The starting design is a 125-residue nanobody, and its target is a partial protein sequence, possibly a single domain, from the soft coral order Malacalcyonacea.

Starting design: QVQLVESGGGSVQAGGSLRLSCVASGDIDSNFAFGWFRQAPGKEREGVAALIALFGPTYYADSVKGRFTVSLDNAKNTVYLQMNSLKPEDTALYYCAAERRGYIISFSPSDYDYWGQGTQVTVSA

Target: MENGKIRDNQITASTQHNYGHRAPNGRLNFRAGSGRTGAWSSLRNDRNQWLQVDFQRSTIITGISTQGRTDCCNQFIQSYTISFSDDGKNFRSYKPGGMLKVFRGNSDRSSIVNRVVTPSIKARFIRIHPRVFHHHISMRAEFYGCSY

Here is the predicted structure of the unmutated complex.
């Protein structure tokens, strides 16, 4: 995401607070400017929100990084879950060992928190589903892996 | 600017081992990905192994899984390819490659920004 090889049209969300908070702001280390805030922000603060990446081909994901909102407001997600899909329509929750994995997220708006995804996920589409948040659902993210 | 210099190539009998080294220099940080590629005469360059510096996750082509190991020594900015149980089919020119901010990497040569000159590996039957 940060390097721009995943294009803005590959990054979507369930909702956005407004155009200035749109999903492509959710790139790791994204900086506010030109009418854009320092993260993706949802419209609503509920458990139905997600940030999605379409890798455009089957990708093995082994790691995730998260950040909060950089420009203001002390907003960040404190925990999240993952779902994934091959067709962009039918999503499955990431349940290693049969239980929904709740990843610990951020505790401030600026630090990068890295999490290992073990076992790995093989999919074309990935969604981050915020659970616990501080002030508002706002985030930046990065994915690590390999496309074969 | 980044420079990559491979070494450790040579001739070995089938079943033998070699360790390739790639020294990276210049504007290097922890956000790089590194790949090993190979090219046999008359064939296209193919990916062999790769790693992402940040975590150190490693990836392998199916043809080398279980035989080859890629690793990084951050203190020396050196990427290694340990090649065990070598086969005549592994005979090729081996290249080191690097991608700045390589977070989702591939075995496509076009995704890598920097390349070494290559080191020859020859495996006799």
């Amino acid at each position: 995401m940060e390097n721009g090889k995943i294009r803005d049209n590959q990054i979507t969300a369930s909702t956005q607070h407004n155009y200035g908070h749109r999903a492509p702001n959710g790139r790791l280390n994204f900086r506010a400017g030109s009418g854009r805030t320092g993260a993706w922000s949802s419209l609503r603060n509920d458990r139905n929100q997600w940030l999605q990446v379409d890798f455009q081909r089957s990708t093995i994901i082994t790691g995730i990084s998260t950040q909060g909102r950089t420009d203001c407001c002390n907003q960040f997600i404190q925990s999240y879950t993952i779902s994934f899909s091959d067709d962009g329509k039918n999503f499955r929750s990431y349940k290693p060992g049969g239980m929904l994995k709740v990843f610990r997220g951020n505790s401030d708006r600026s630090s990068i928190v890295n999490r290992v995804v073990t076992p790995s996920i093989k999919a074309r589409f990935i969604r981050i589903h915020p659970r616990v948040f501080h002030h508002h659902i706002s985030m930046r993210a990065e994915f690590y892996g390999c496309s074969y | 600017q980044v420079q990559l210099v491979e070494s450790g190539g040579g001739s070995v009998q089938a079943g033998g081992s070699l360790r390739l080294s790639c020294v990276a220099s210049g504007d290097i940080d922890s956000n790089f990905a590194f790949g090993w590629f190979r090219q046999a005469p008359g064939k296209e360059r193919e990916g062999v192994a790769a790693l992402i510096a940040l975590f150190g996750p490693t990836y392998y082509a199916d043809s080398v899984k279980g035989r080859f190991t890629v690793s990084l020594d951050n203190a020396k900015n050196t990427v290694y390819l340990q090649m065990n149980s070598l086969k005549p089919e592994d005979t090729a020119l081996y290249y080191c490659a690097a991608e700045r901010r390589g977070y989702i990497i591939s075995f496509s040569p076009s995704d890598y920004d920097y390349w070494g000159q290559g080191t020859q590996v020859t495996v006799s039957a």

Numbering runs sequentially along each chain, not by an antibody scheme. The binder's CDR3 lies along the target's last strand and tail, with binder Tyr103 and Ile105 pairing backbone to backbone with target Gly145, and Ile105 also with Ser147. From CDR2, Ile52, Leu54 and Phe55 gather around target Tyr144, while Tyr59 covers target Thr62, Gly145 and Cys146. Binder Glu99 and Arg101 form salt bridges with target Lys5 and Glu2, respectively. All structures and effects here come from structure prediction and may differ from real binding.

Each mutant is made from the template, meaning the best design so far, and compared with it.

Q: What is the predicted binding consequence of F55L with Y59G?

A: Reduced binding. In CDR2, Leu55 keeps target Asn114 and Tyr144 but no longer reaches Gly63. Gly59 gives up all of the tyrosine's packing and its hydrogen bond to target Thr62, and binder Ile52 loses its contacts too. Lost aromatic surface is a likely cause, though the replacements cannot be judged separately.

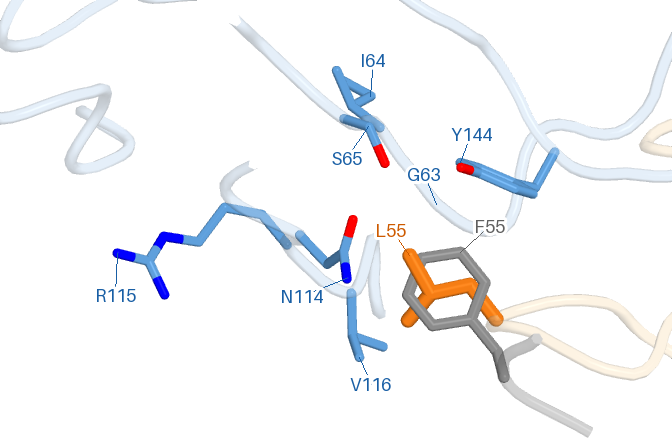
F55L near target Gly63, Asn114 and Tyr144, with the old side chain gray, the new one orange and target residues blue. Here and below, any dashes link polar atoms that lie close in one sampled model; a bond that most other predictions lack is treated as absent in the text.

Q: Which label fits the prediction for R101Q with D111E: beneficial, detrimental or neutral?

A: Neutral, so the template stays. In CDR3, Gln101 loses the salt bridge and packing with target Glu2, but keeps a backbone hydrogen bond with Asn3 and rests against it. Glu111 trades a backbone hydrogen bond with target Lys5 for a salt bridge to target Arg57. One charge pair may offset the other.

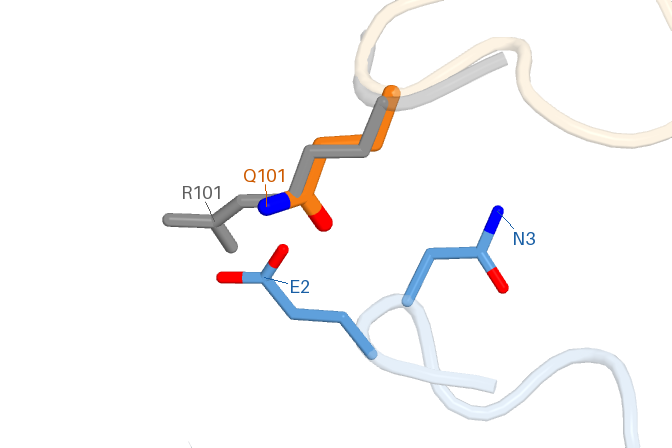
R101Q beside target Glu2 and Asn3.

Q: Is L54G with S106G expected to help, hurt or be neutral?

A: Hurt. Gly54 cannot cover target Tyr144 as leucine did, while CDR3 position 106 only grazes the target before and after. New salt bridges from binder Asp111 and Asp113 to target Arg57 and Lys5 apparently do not compensate. The glycines may also loosen both loops.

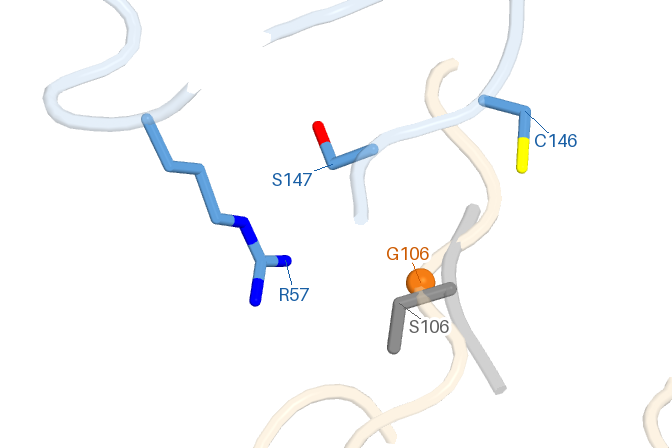
S106G beside target Arg57, Cys146 and Ser147.

Q: Is the mutant carrying I105V and F107L predicted to bind less well than the template?

A: No, comparable binding is expected, and the template stays. Val105 preserves the backbone pairing with target Gly145 and Ser147 and the contact with Cys146. Leu107 loses the phenylalanine's contact with target Tyr148, which suggests that this contact matters little.

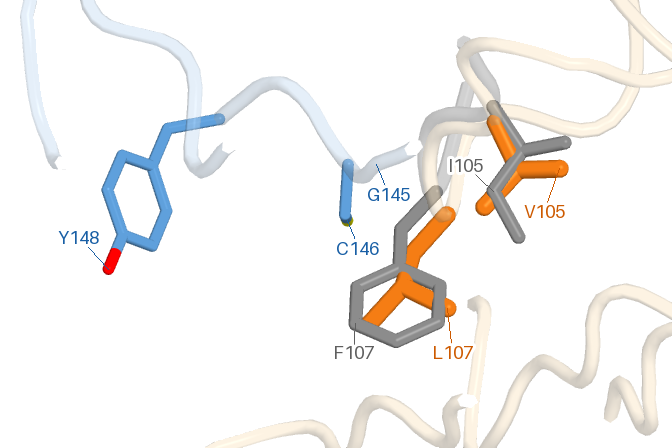
I105V and F107L with target Gly145, Cys146 and Tyr148.

Q: How is I105L with D111E predicted to compare with the template?

A: It probably underperforms. Leu105 keeps the isoleucine's contacts, Glu111 retains its bond with target Lys5 and adds a salt bridge to target Arg57, and binder Phe107 gains target Cys146. These contacts do not explain the decline.

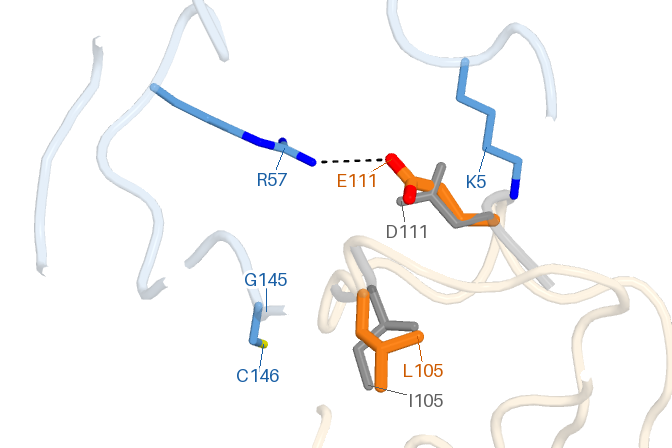
I105L and D111E with target Lys5, Arg57, Gly145 and Cys146.

Q: Does the mutant carrying Y59N and R101E lose predicted affinity?

A: Yes, predicted affinity falls. Asn59 touches target Ile60 and Cys146 but loses the tyrosine's hold on Thr62 and Gly145. Glu101 stays with target Asn3 but gives up Glu2, whose charge it now shares. Either the missing ring or the reversed charge could be responsible.

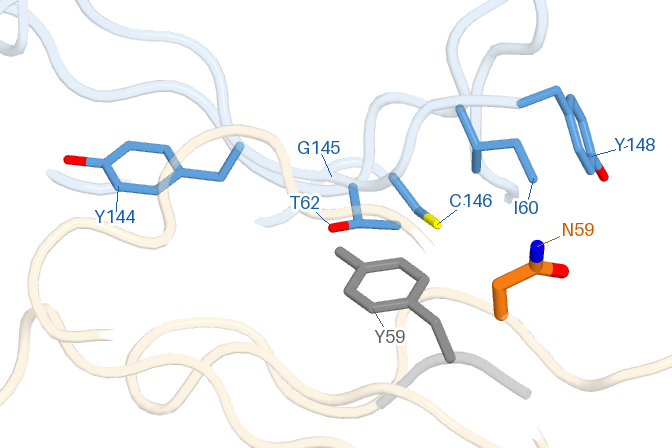
Y59N among target Ile60, Thr62, Gly145 and Cys146.

Q: What do R101K and I105M together mean for modelled binding?

A: Reduced binding. Lys101 reproduces the arginine's contacts with target Glu2 and Asn3, and Met105 keeps the backbone pairing and the contact with target Cys146. The contacts offer no explanation, and neither replacement is isolated.

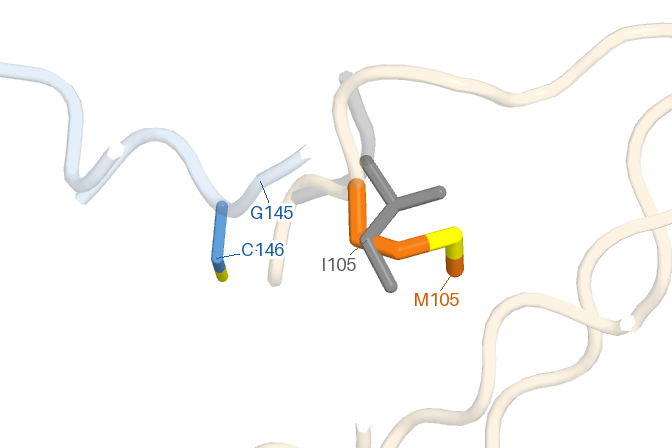
I105M against target Gly145 and Cys146.

Q: Is I105L alone predicted to be beneficial, detrimental or neutral?

A: Detrimental. Contacts with target Gly145, Cys146 and Ser147 persist, and binder Pro57 even gains target Thr62, so the cause may lie in backbone preference. Isoleucine and valine branch at the beta carbon and favor an extended strand more than leucine or methionine do. That would fit the earlier mutants at this position.

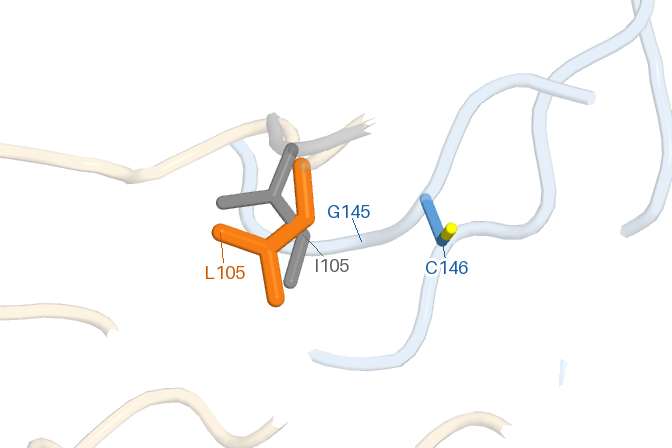
I105L against target Gly145 and Cys146.

Q: How does S106G alone rate in the prediction: helps, hurts or neutral?

A: Hurts. Both residues only brush the target, yet binder Ile52, Phe55 and Ile105 lose packing on target Tyr144, Gly63 and Cys146, respectively. The salt bridges from binder Asp111 and Asp113 appear again without rescuing it. Glycine plausibly makes the paired stretch of CDR3 too flexible.

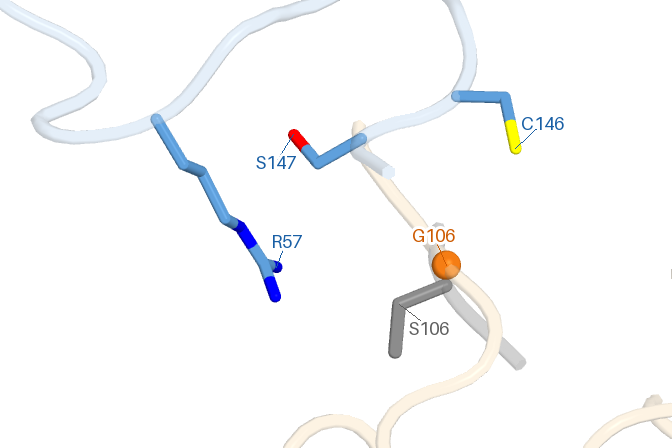
S106G near target Arg57, Cys146 and Ser147.

Q: Is weaker binding predicted for I105V with S106T?

A: No, better binding is expected, and this mutant becomes the template. Val105 keeps the isoleucine's contacts, Thr106 only skims target Arg57 and Ser147, and binder Ile104 gains target Cys146. Beta-branched threonine may steady the extended backbone beside valine, but it is not tested alone, so the gain belongs to the pair.

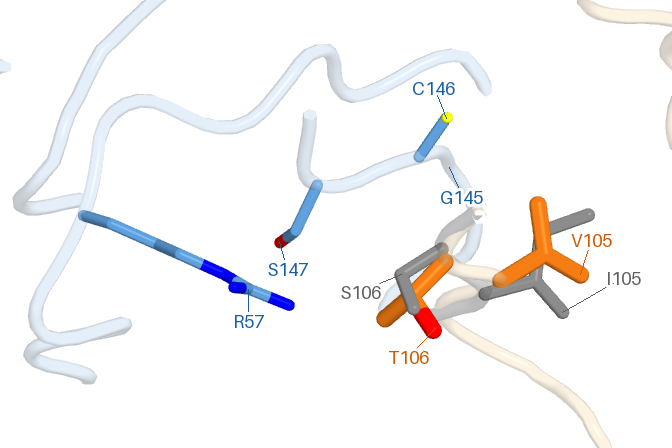
I105V and S106T with target Arg57, Gly145, Cys146 and Ser147.

Q: How should V105P fare against the template?

A: It probably underperforms by a wide margin, and the binder can no longer be placed reliably on the target. Val105 pairs with target Gly145 and Ser147 through its backbone. Proline has no amide hydrogen to donate and restricts the backbone's shape, so it likely breaks that pairing.

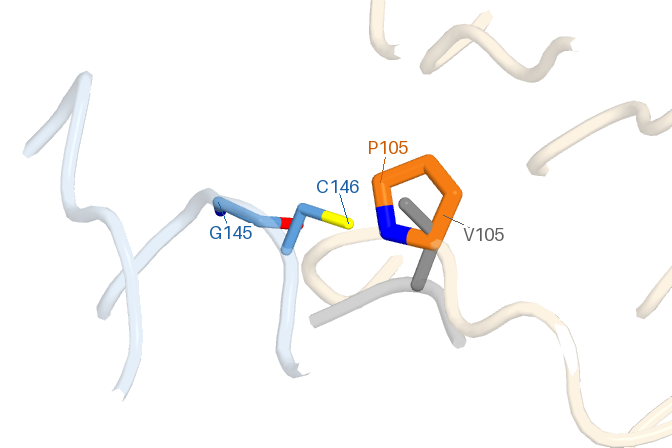
V105P laid onto the template's pose, beside target Gly145 and Cys146.

Q: Does the Y59E mutant lose computed affinity for the target?

A: Yes, a large loss is computed. Glu59 keeps only target Cys146, losing the hydrogen bond to Thr62 and the packing on Thr62 and Gly145, although binder Phe55 gains target Val116. This uncharged patch seems to suit a broad ring much better than a carboxylate, which is costly to take out of water.

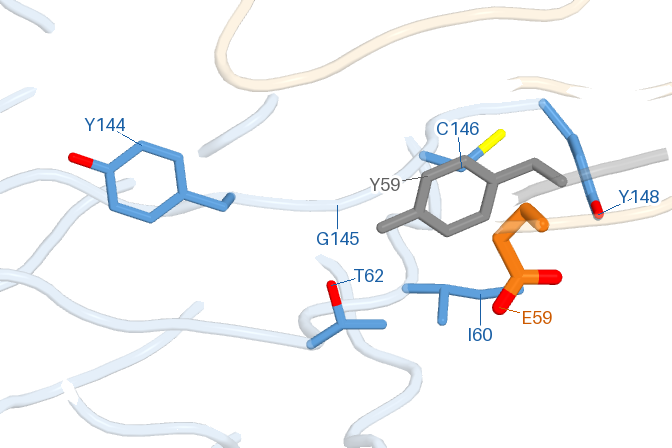
Y59E among target Thr62, Gly145 and Cys146.

Q: What is the expected binding consequence of Y103S with S108R?

A: Enhanced binding, and both CDR3 replacements join the template. Ser103 gives up the tyrosine's contacts with target Glu2 and keeps the rest, adding hydrogen bonds to target Glu142 and the backbone of Phe143. Binder Phe55 gains target Val116, and binder Glu99 adds contacts with target Asn3 and Lys5. Arg108, replacing a serine with no lasting contact, sits near target Arg57, a like charge that looks unhelpful. The small hydroxyl side chain may fit the strand better, but neither replacement is isolated.

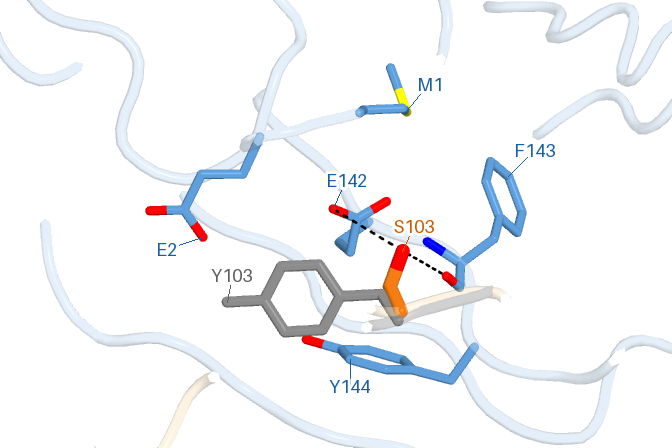
Y103S among target Glu2, Glu142, Phe143 and Tyr144.

Q: Which label suits the prediction for I52D with E99T: beneficial, detrimental or neutral?

A: Strongly detrimental, with no trustworthy bound arrangement. In the template, Ile52 in CDR2 rests on target Tyr144, while Glu99 in CDR3 hydrogen bonds to target Asn3 and pairs with Lys5. Putting charge into a hydrophobic contact and removing a salt bridge could each do harm.

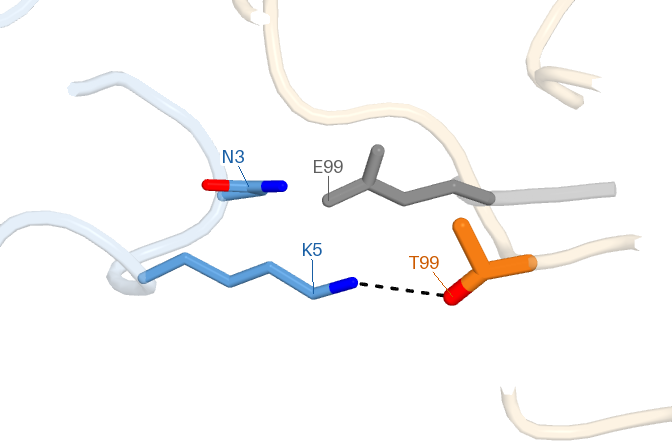
E99T beside target Asn3 and Lys5.

Q: Is P57T predicted to help, hurt or be neutral?

A: Help, and it is carried into the template. Proline and threonine at this CDR2 position both make only glancing contact with target Thr62. Binder Arg100 loses a backbone hydrogen bond with target Asn3, and binder Asp113 a salt bridge with target Lys5, so the contacts do not explain the gain. Releasing proline's constraint may let the loop settle better.

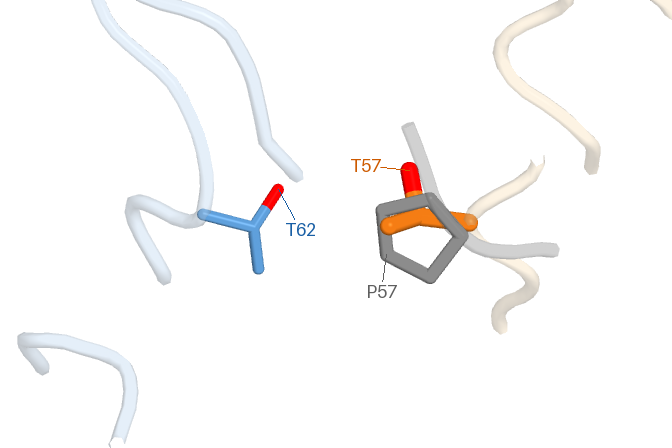
P57T beside target Thr62.

Q: Is the S103D mutant expected to bind less well than the template?

A: Yes, much weaker binding is predicted. Asp103 keeps the pairing with target Gly145 and gains hydrogen bonds to target Met1 and Asn3, but loses the one to the Phe143 backbone. Binder Glu99 also loses its bond to Asn3. The new carboxylate lies close to target Glu142, and that repulsion probably outweighs the added bonds.

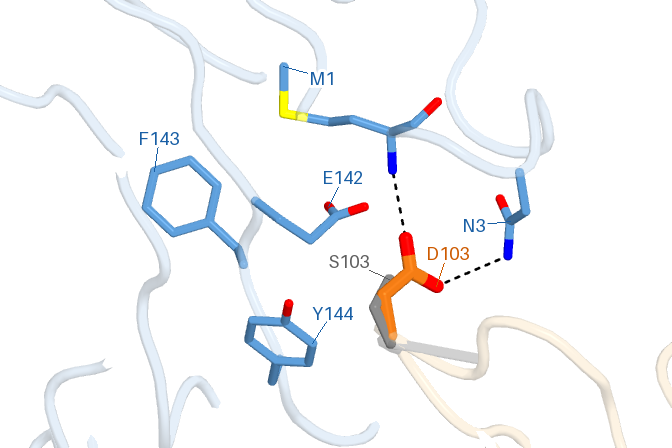
S103D among target Met1, Asn3, Glu142 and Phe143.

Q: How is I104M with R108Y expected to compare with the template?

A: It probably falls far short. Met104 occupies the isoleucine's site among target Phe55, Thr59 and Phe143, gaining Ile61 but losing Ser147. Tyr108 removes the like-charge pairing and only grazes target Arg57 and Tyr148, while binder Tyr60 loses its backbone hydrogen bond with Tyr148. Flexible methionine may brace the strand less well, though the tyrosine could share the blame.

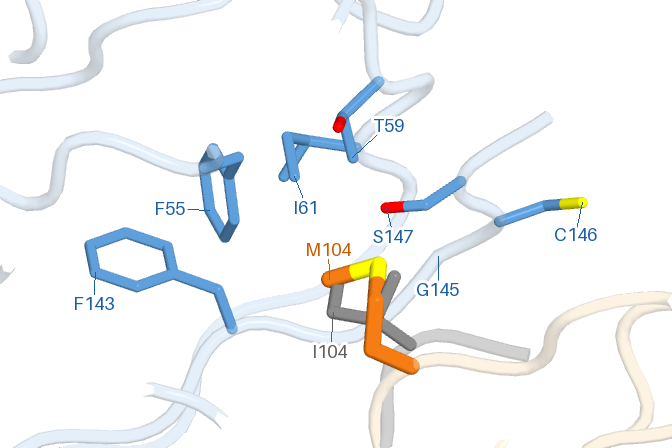
I104M among target Phe55, Thr59, Ile61, Phe143 and Ser147.

Q: Does the mutant carrying Y59W and R108M lose predicted affinity?

A: No, predicted affinity is about preserved, and the template stays. Trp59 still covers target Gly145 and Cys146 but loses Thr62, hydrogen bond included. Met108 removes the charge near target Arg57 and makes no lasting contact. Binder Arg100 and Asp113 regain their bonds with target Asn3 and Lys5. Another aromatic ring appears acceptable at position 59, although these other changes could mask a cost.

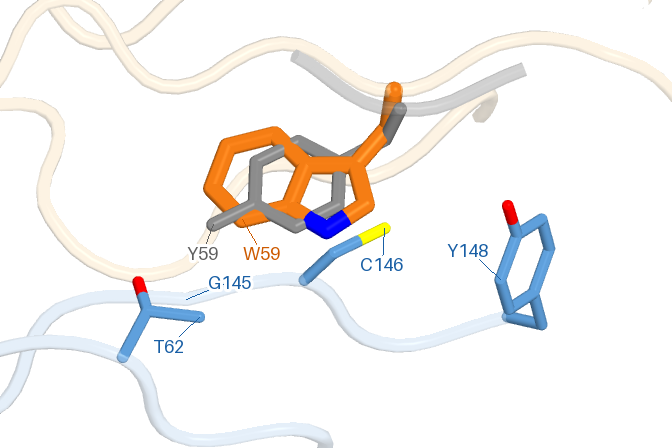
Y59W among target Thr62, Gly145, Cys146 and Tyr148.

The best design overall carries P57T, Y103S, I105V, S106T and S108R. It is predicted to bind far better than the starting design, with a confidently modelled interface.

Final design: QVQLVESGGGSVQAGGSLRLSCVASGDIDSNFAFGWFRQAPGKEREGVAALIALFGTTYYADSVKGRFTVSLDNAKNTVYLQMNSLKPEDTALYYCAAERRGSIVTFRPSDYDYWGQGTQVTVSA

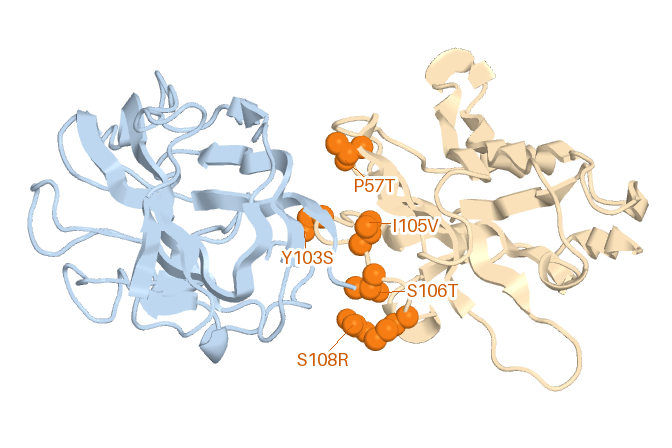
The final complex, with the target pale blue, the binder pale orange and side chains that differ from the start as orange spheres.

The predictions favor a binder whose CDR3 positions 103 to 105 lie along the target's last strand, pairing with the backbone of Gly145 and Ser147. Beta-branched residues seem to serve this stretch best: isoleucine at 104 in the hydrophobic site, valine or isoleucine at 105, and threonine at 106. At 103, the favored design has a small, uncharged serine that reaches the backbone of target Phe143.

In CDR2, they favor an aromatic ring at 59 over target Gly145 and Cys146, and threonine over proline at 57. Paired replacements suggest, less firmly, keeping hydrophobic residues at binder positions 52, 54 and 55 around target Tyr144, and binder Glu99 opposite target Lys5. Binder positions 101, 107, 108 and 111 appear to tolerate some change. The predictions argue against acidic residues at 59 or 103, glycine at 106, and proline, leucine or probably methionine at 105, even where the replacement brings extra contacts.